# Matching an antibody Fv to a charged surface of QueD

A surface that mixes acidic and basic side chains poses a difficult chemical problem: a binder must compensate each group for the water it displaces while limiting repulsion between like charges. The site considered here, on the putative 6-carboxy-5,6,7,8-tetrahydropterin synthase (QueD) of *Pyrococcus abyssi*, is such a surface.

Target sequence: MKRVVSIKRRIYWTKEFDSSHFLELEYESKCRRLHGHTYRVEVEIEGEPNEHGMIFDFNHLSELIKTLDHKVIVSEKWVRYEEGYVLIEKNDKLLKLPRSEVVVIDKPNVTAEYIAEWISERILENAGENVREIRVRVWEDPRSYAEITLTLKPQGS

Starting Fv: VH: QVQLVESGGGVVQPGRSLRLSCTASGFVFSNMYMHWVRQAPAKGLEWVATISYDASKKQYADSVEGRFTFSRDNSQDTLYLQLNSLRPEDTAVYYCARIWMENEWYFDYWGQGTMVTVSS VL: AIRMTQSPSSFSASTGDRVTITCRASDGISNYVAWYQQKSGKAPKFLIYKASTLQLGVPSRFSGSGSGTDFTLTINSLQSEDFATYYCQQYSSYPLTFGQGTRVEIT

Predicted structure:
Amino acid sequence: MKRVVSIKRRIYWTKEFDSSHFLELEYESKCRRLHGHTYRVEVEIEGEPNEHGMIFDFNHLSELIKTLDHKVIVSEKWVRYEEGYVLIEKNDKLLKLPRSEVVVIDKPNVTAEYIAEWISERILENAGENVREIRVRVWEDPRSYAEITLTLKPQGS
Amino acid sequence: QVQLVESGGGVVQPGRSLRLSCTASGFVFSNMYMHWVRQAPAKGLEWVATISYDASKKQYADSVEGRFTFSRDNSQDTLYLQLNSLRPEDTAVYYCARIWMENEWYFDYWGQGTMVTVSS
Amino acid sequence: AIRMTQSPSSFSASTGDRVTITCRASDGISNYVAWYQQKSGKAPKFLIYKASTLQLGVPSRFSGSGSGTDFTLTINSLQSEDFATYYCQQYSSYPLTFGQGTRVEIT
């Protein structure tokens, strides 16, 4: 009789990044003002080792989060482009920032939920068939986070 | 794993129409800007059209504006390119492609293409 | 529209050679340049973005450099799978435009 019935394998990775944003809200809130967070991202991936013995490459996660670090994150719905610049117009703001200092995401707002979703989607694109679950948490401060969990079906079944 | 599969190409006479399709898998299609890029036989690449994730923003190359219409069906993860008033110079392989993110306009994934031939 | 001009249009090379392809923009485009490889009968394959950053999975023998208007793709020891046509693309502004291509042929 085998002593081990099954093996579950997970990896855990975490990194902080500093970004600025604001929210589009219909009501009064200080979150409508441009402000910053030191976000903390937690990533858990469940699966089997690939041909290199990894479930997912941690360097991929590091490079992904680097794209957000020290940037202003805005919704694509608020922006126009002028040669080398992004113009951001919303909530009685007009900002003109160098294009390299801005990350424009394809979400209607820049909440922790949408940031976590954006990150999870980018992780999914580089996940092989060996990956079964991707979980992303984005902490805005030490007390609160948003979480996205993707449960994956094997391709071709 | 990202896949893009084009279909709908064929041989048609000048002045006729075709509708191209591109089906997508392996990513959240409804969140992505999508593009068409074409390549005439033994020629270089030409960007043709862009559509936003919800189809609210569209752009066309001058060579096709007014004749081509880009649309998408996010419930079926499918793009459409309606090619009207076709000309011999529209003869090309048509690729659907996506960009990395909204303000980084390079094409990280391409389909294998569908051939459109316009000749009498 | 920003014109991208590649040179040379083609040349012959042997495995192990160092290959250099240039691309010049008609206006300043900072580092908003991507490079693609296309083998006959196949779709383009993405290699480099931001003029010099290799996409994951691209062999380290590929490198890119340049800023402003002048850009270079270098292959530092040509392999048999590298015989193809190479395109630069600017993504500084719409319309997005490509160079006319450089065909690298076996000697």

All structures and outcomes come from computational assessment of the interface, and none from experiment. Residues are numbered sequentially along each chain, not by an antibody convention. Each mutant is made from, and compared with, the incumbent, meaning the best design so far.

## 1. Heavy-chain p.Glu102Trp

Glu102 in CDR-H3 rests against target Val104 and Glu76, despite sharing the latter's charge. The mutant scores below the incumbent and is discarded. It has no reliable modelled pose, so contacts cannot explain the loss, although the indole may simply be too bulky.

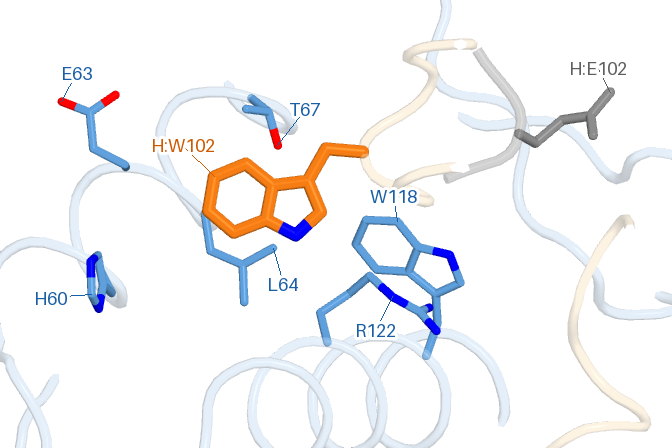
Heavy-chain p.Glu102Trp, with the old binder overlaid on the new pose, showing the old side chain in gray, the new in orange and target residues, including Leu64, Trp118 and Arg122, in blue. Throughout, dashed lines are the polar contacts of just the one model drawn; only those that persist from model to model count as bonds in the text.

## 2. Heavy-chain p.Arg98Met

Arg98 in CDR-H3 forms a salt bridge with target Glu125. With methionine, the Fv is predicted to bind worse, and arginine stays. The complex cannot be placed with confidence, but losing the positive partner of Glu125 is a plausible cause.

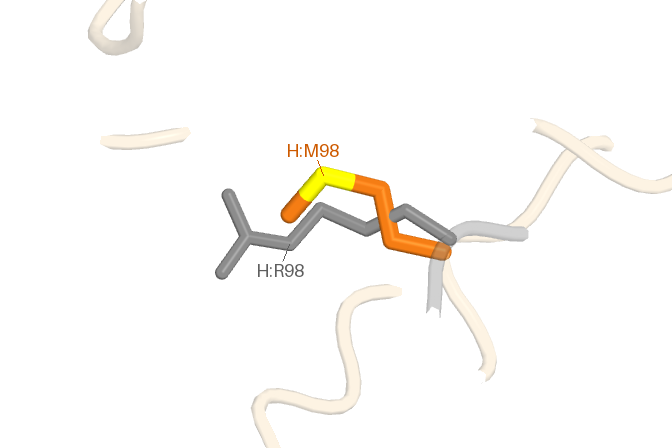
Heavy-chain p.Arg98Met, with the old binder overlaid on the new pose and no target residue near enough to draw.

## 3. Heavy-chain p.Arg98Lys

Lysine now replaces the same arginine opposite target Glu125. This mutant scores far above the incumbent and succeeds it. Lys98 keeps the salt bridge and also lies against Glu125, while heavy-chain Gln1, Met32 and Met101 gain contacts with target Ala127, Arg122 and Thr67, respectively. The smaller cation probably preserves the charge pair while letting neighbouring residues settle closer.

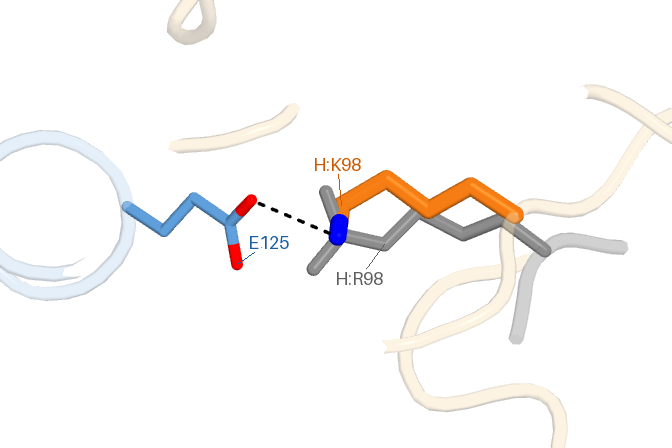
Heavy-chain p.Arg98Lys beside target Glu125.

## 4. Light-chain p.Asp27Leu and p.Tyr32Asn

In CDR-L1, Asp27 has no persistent target contact, whereas Tyr32 leans on target Arg99. The double mutant is predicted to bind worse and is dropped. Leu27 finds no partner, and Asn32 only grazes Arg99. Removing an aromatic ring from beside the arginine is the likelier cause, though neither replacement is tested alone.

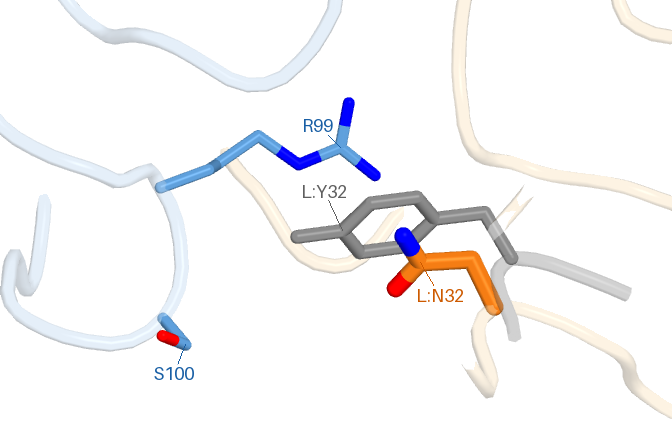
Light-chain p.Tyr32Asn with target Arg99 and Ser100.

## 5. Light-chain p.Asp27Lys and p.Ser92Tyr

The unengaged Asp27 changes together with CDR-L3 Ser92, whose backbone hydrogen-bonds to target Arg99. The pair scores slightly above the incumbent and is carried forward. Lys27 forms a salt bridge with target Glu83. Tyr92 retains the bond to Arg99, covers target Glu83 and Gly84, and hydrogen-bonds to the Glu83 backbone. Engaging this loop may explain the small gain, which cannot be assigned to either replacement.

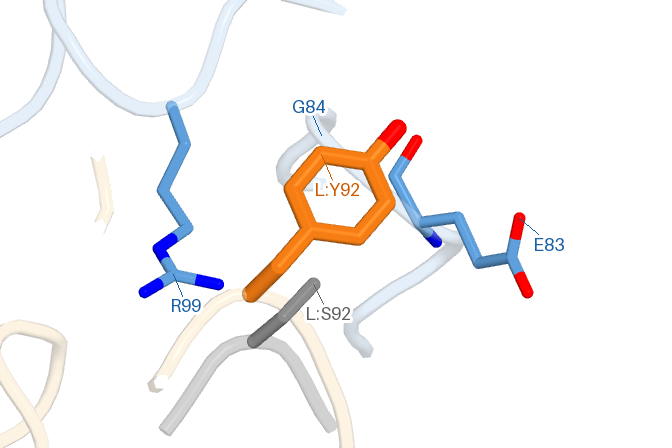
Light-chain p.Ser92Tyr with target Glu83, Gly84 and Arg99.

## 6. Heavy-chain p.Met32His

Met32 in CDR-H1 lies against target Arg122. Histidine scores about level with the incumbent, so methionine remains. His32 hydrogen-bonds to target Glu125 but gives up the Arg122 contact, suggesting an even exchange.

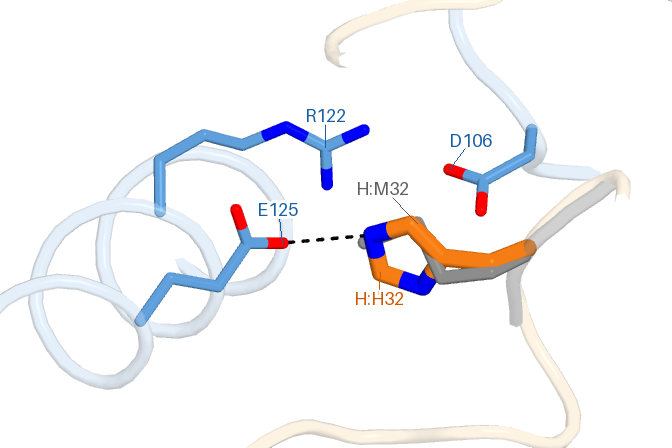
Heavy-chain p.Met32His with target Asp106, Arg122 and Glu125.

## 7. Heavy-chain p.Met32Trp

Tryptophan replaces the same methionine on target Arg122. Predicted binding is essentially unchanged, and the incumbent stands. The indole spans target Glu121 and Arg122 without hydrogen-bonding to either, so broader packing alone appears insufficient.

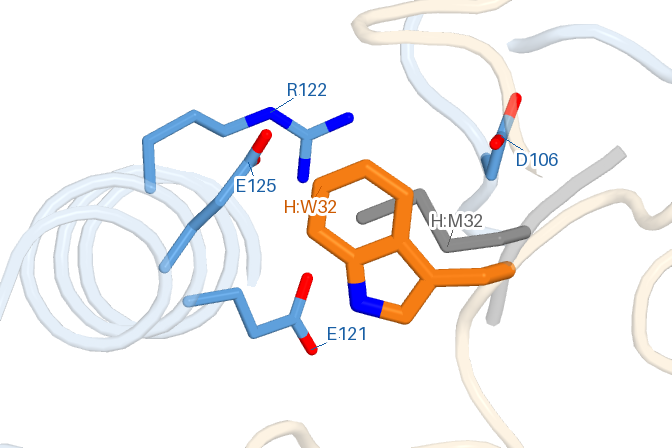
Heavy-chain p.Met32Trp with target Glu121, Arg122 and Glu125.

## 8. Heavy-chain p.Trp105Glu

Trp105 in CDR-H3 contacts target Tyr81 and Arg99. The mutant scores on a par with the incumbent and is not retained. Glu105 forms a salt bridge with Arg99, which may offset the lost aromatic packing.

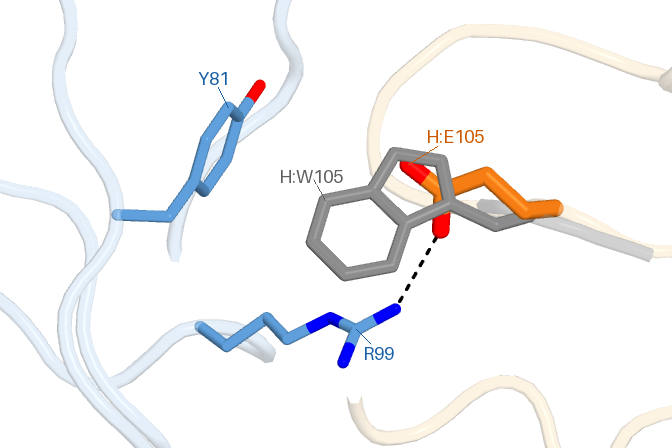
Heavy-chain p.Trp105Glu with target Tyr81 and Arg99.

## 9. Heavy-chain p.Met32Tyr

Met32, still resting on target Arg122, becomes tyrosine. The mutant is predicted to bind far better and becomes the incumbent. Tyr32 lies across target Glu121, Arg122 and Glu125, hydrogen-bonding to the Glu121 backbone and to Glu125. The phenol apparently suits this helix by combining packing with polar bonding, where histidine and tryptophan each supply only one.

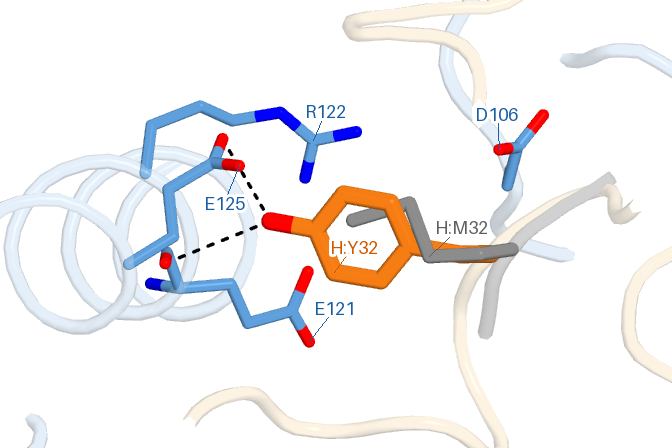
Heavy-chain p.Met32Tyr with target Glu121, Arg122 and Glu125.

## 10. Heavy-chain p.Asn31Lys

Asn31 in CDR-H1 touches and hydrogen-bonds to target Glu121. Lysine makes no appreciable difference to predicted binding and is not adopted. It still touches Glu121 but loses the hydrogen bond and approaches target Lys107, whose like charge may cancel any attraction to the glutamate.

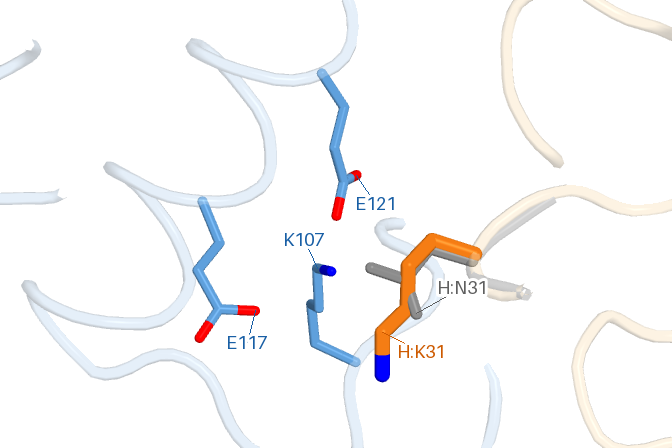
Heavy-chain p.Asn31Lys with target Lys107, Glu117 and Glu121.

## 11. Light-chain p.Tyr92Ile

In the incumbent, Tyr92 covers target Glu83 and Gly84, hydrogen-bonds to the Gly84 backbone, and bonds to target Arg99 through its own backbone. The mutant scores about the same, leaving tyrosine in place. Ile92 preserves all but the Gly84 hydrogen bond, implying that the hydroxyl contributes little.

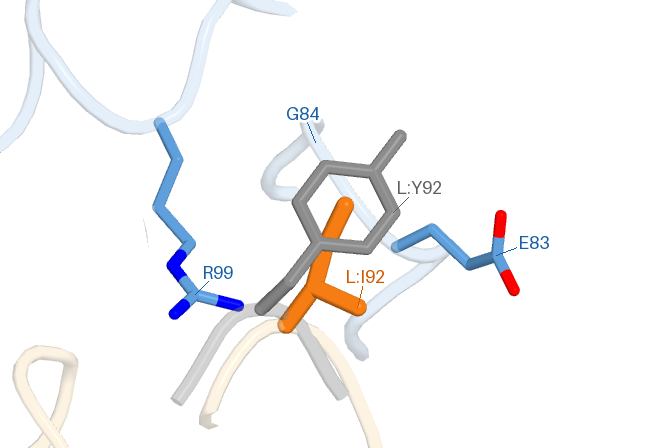
Light-chain p.Tyr92Ile with target Glu83, Gly84 and Arg99.

## 12. Heavy-chain p.Asn31Ala and p.Tyr53Gln

Asn31 hydrogen-bonds to target Glu121, while Tyr53 in CDR-H2 sits against target Glu76, Lys77 and Asp106. Together the replacements roughly tie with the incumbent, and neither is kept. Ala31 merely touches Glu121, whereas Gln53 stays against Asp106 and hydrogen-bonds to its backbone and to Glu76. These new bonds may balance the lost contacts.

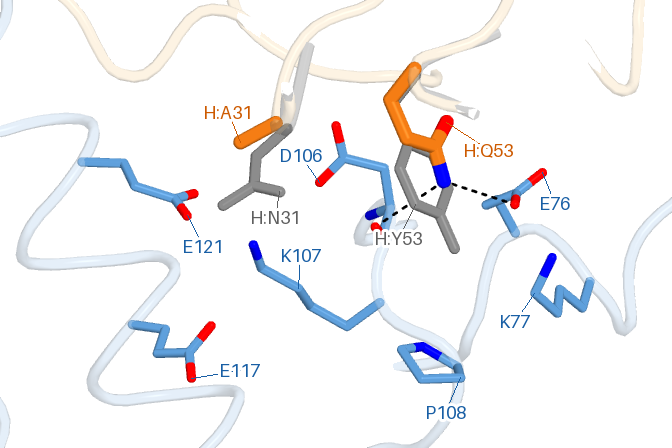
Heavy-chain p.Asn31Ala and p.Tyr53Gln with target Glu76, Lys77, Asp106 and Glu121.

## 13. Heavy-chain p.Asn31Ser and p.Tyr33Arg

Asn31, bonded to target Glu121, changes alongside CDR-H1 Tyr33, which hydrogen-bonds to target Glu76 and touches both it and target Asp106. The mutant scores above the incumbent and replaces it. Ser31 hydrogen-bonds to target Lys107 and Glu121, and Arg33 forms a salt bridge with Glu76. A hydroxyl, being both donor and acceptor, plausibly suits a position between opposite charges, while arginine complements the acid. Their separate contributions are unresolved.

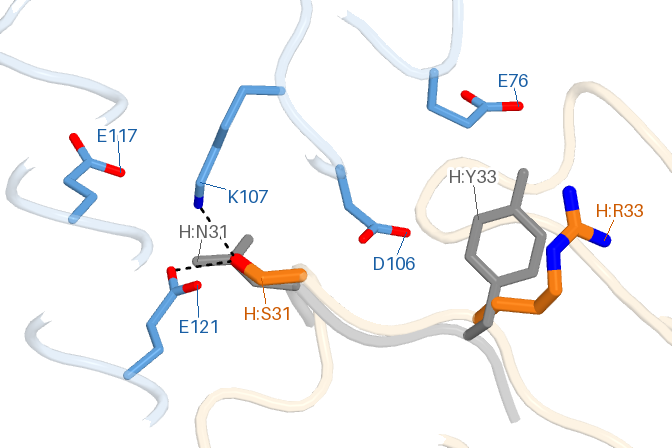
Heavy-chain p.Asn31Ser and p.Tyr33Arg with target Glu76, Lys107 and Glu121.

## 14. Heavy-chain p.Ser31Arg and p.Lys57His

Ser31 links target Lys107 and Glu121; Lys57 in CDR-H2 forms a salt bridge with target Glu76 and hydrogen-bonds to the target backbone at Glu76 and Val79. The mutant is predicted to bind slightly worse and is set aside. Arg31 contacts Glu121 but also the like-charged Lys107, His57 has no lasting contact, and heavy-chain Arg33 loses its bridge to Glu76. Either replacement could account for the decline.

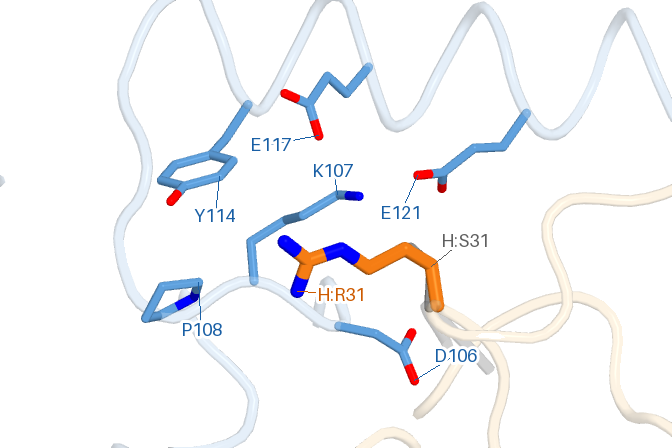
Heavy-chain p.Ser31Arg with target Lys107, Glu117 and Glu121.

## The resulting design and the site's preferences

The best design overall is mutant 13: VH: QVQLVESGGGVVQPGRSLRLSCTASGFVFSSYRMHWVRQAPAKGLEWVATISYDASKKQYADSVEGRFTFSRDNSQDTLYLQLNSLRPEDTAVYYCAKIWMENEWYFDYWGQGTMVTVSS VL: AIRMTQSPSSFSASTGDRVTITCRASKGISNYVAWYQQKSGKAPKFLIYKASTLQLGVPSRFSGSGSGTDFTLTINSLQSEDFATYYCQQYYSYPLTFGQGTRVEIT

It carries heavy-chain p.Asn31Ser, p.Met32Tyr, p.Tyr33Arg and p.Arg98Lys with light-chain p.Asp27Lys and p.Ser92Tyr. Its interface is modelled confidently, and it is predicted to bind far better than the starting Fv.

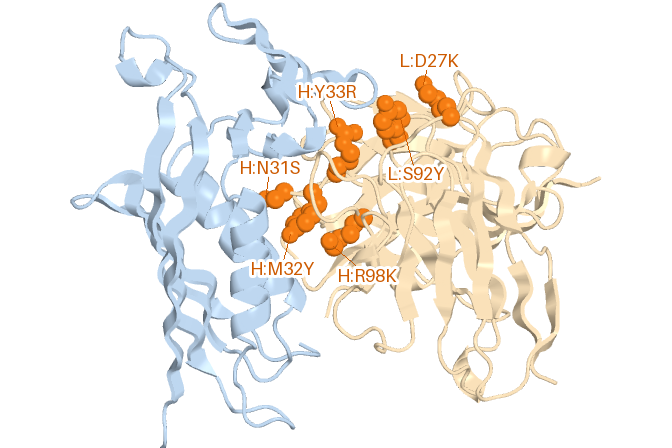
The final complex, with the target in pale blue, the binder in pale orange and side chains that differ from the start as orange spheres.

The predictions most clearly favor close engagement of the target helix bearing Glu121, Arg122 and Glu125, through lysine at heavy-chain position 98 and tyrosine, which both packs and hydrogen-bonds, at heavy-chain position 32. On the less direct evidence of paired replacements, they favor a small hydroxyl at heavy-chain position 31 and cations at heavy-chain positions 33 and 57, facing target Glu76. Paired results also support an aromatic at light-chain position 32 beside target Arg99 and, weakly, light-chain Lys27 with a bulky residue at light-chain position 92 near target Glu83. Heavy-chain position 105 accepts either tryptophan or glutamate.

The predictions disfavor neutral methionine at heavy-chain position 98 and tryptophan at heavy-chain position 102, even though the glutamate it replaces sits near a target acid. They also show no benefit from a cation at heavy-chain position 31, where target Lys107 adjoins Glu121, so a new charge is best judged against all of its neighbours.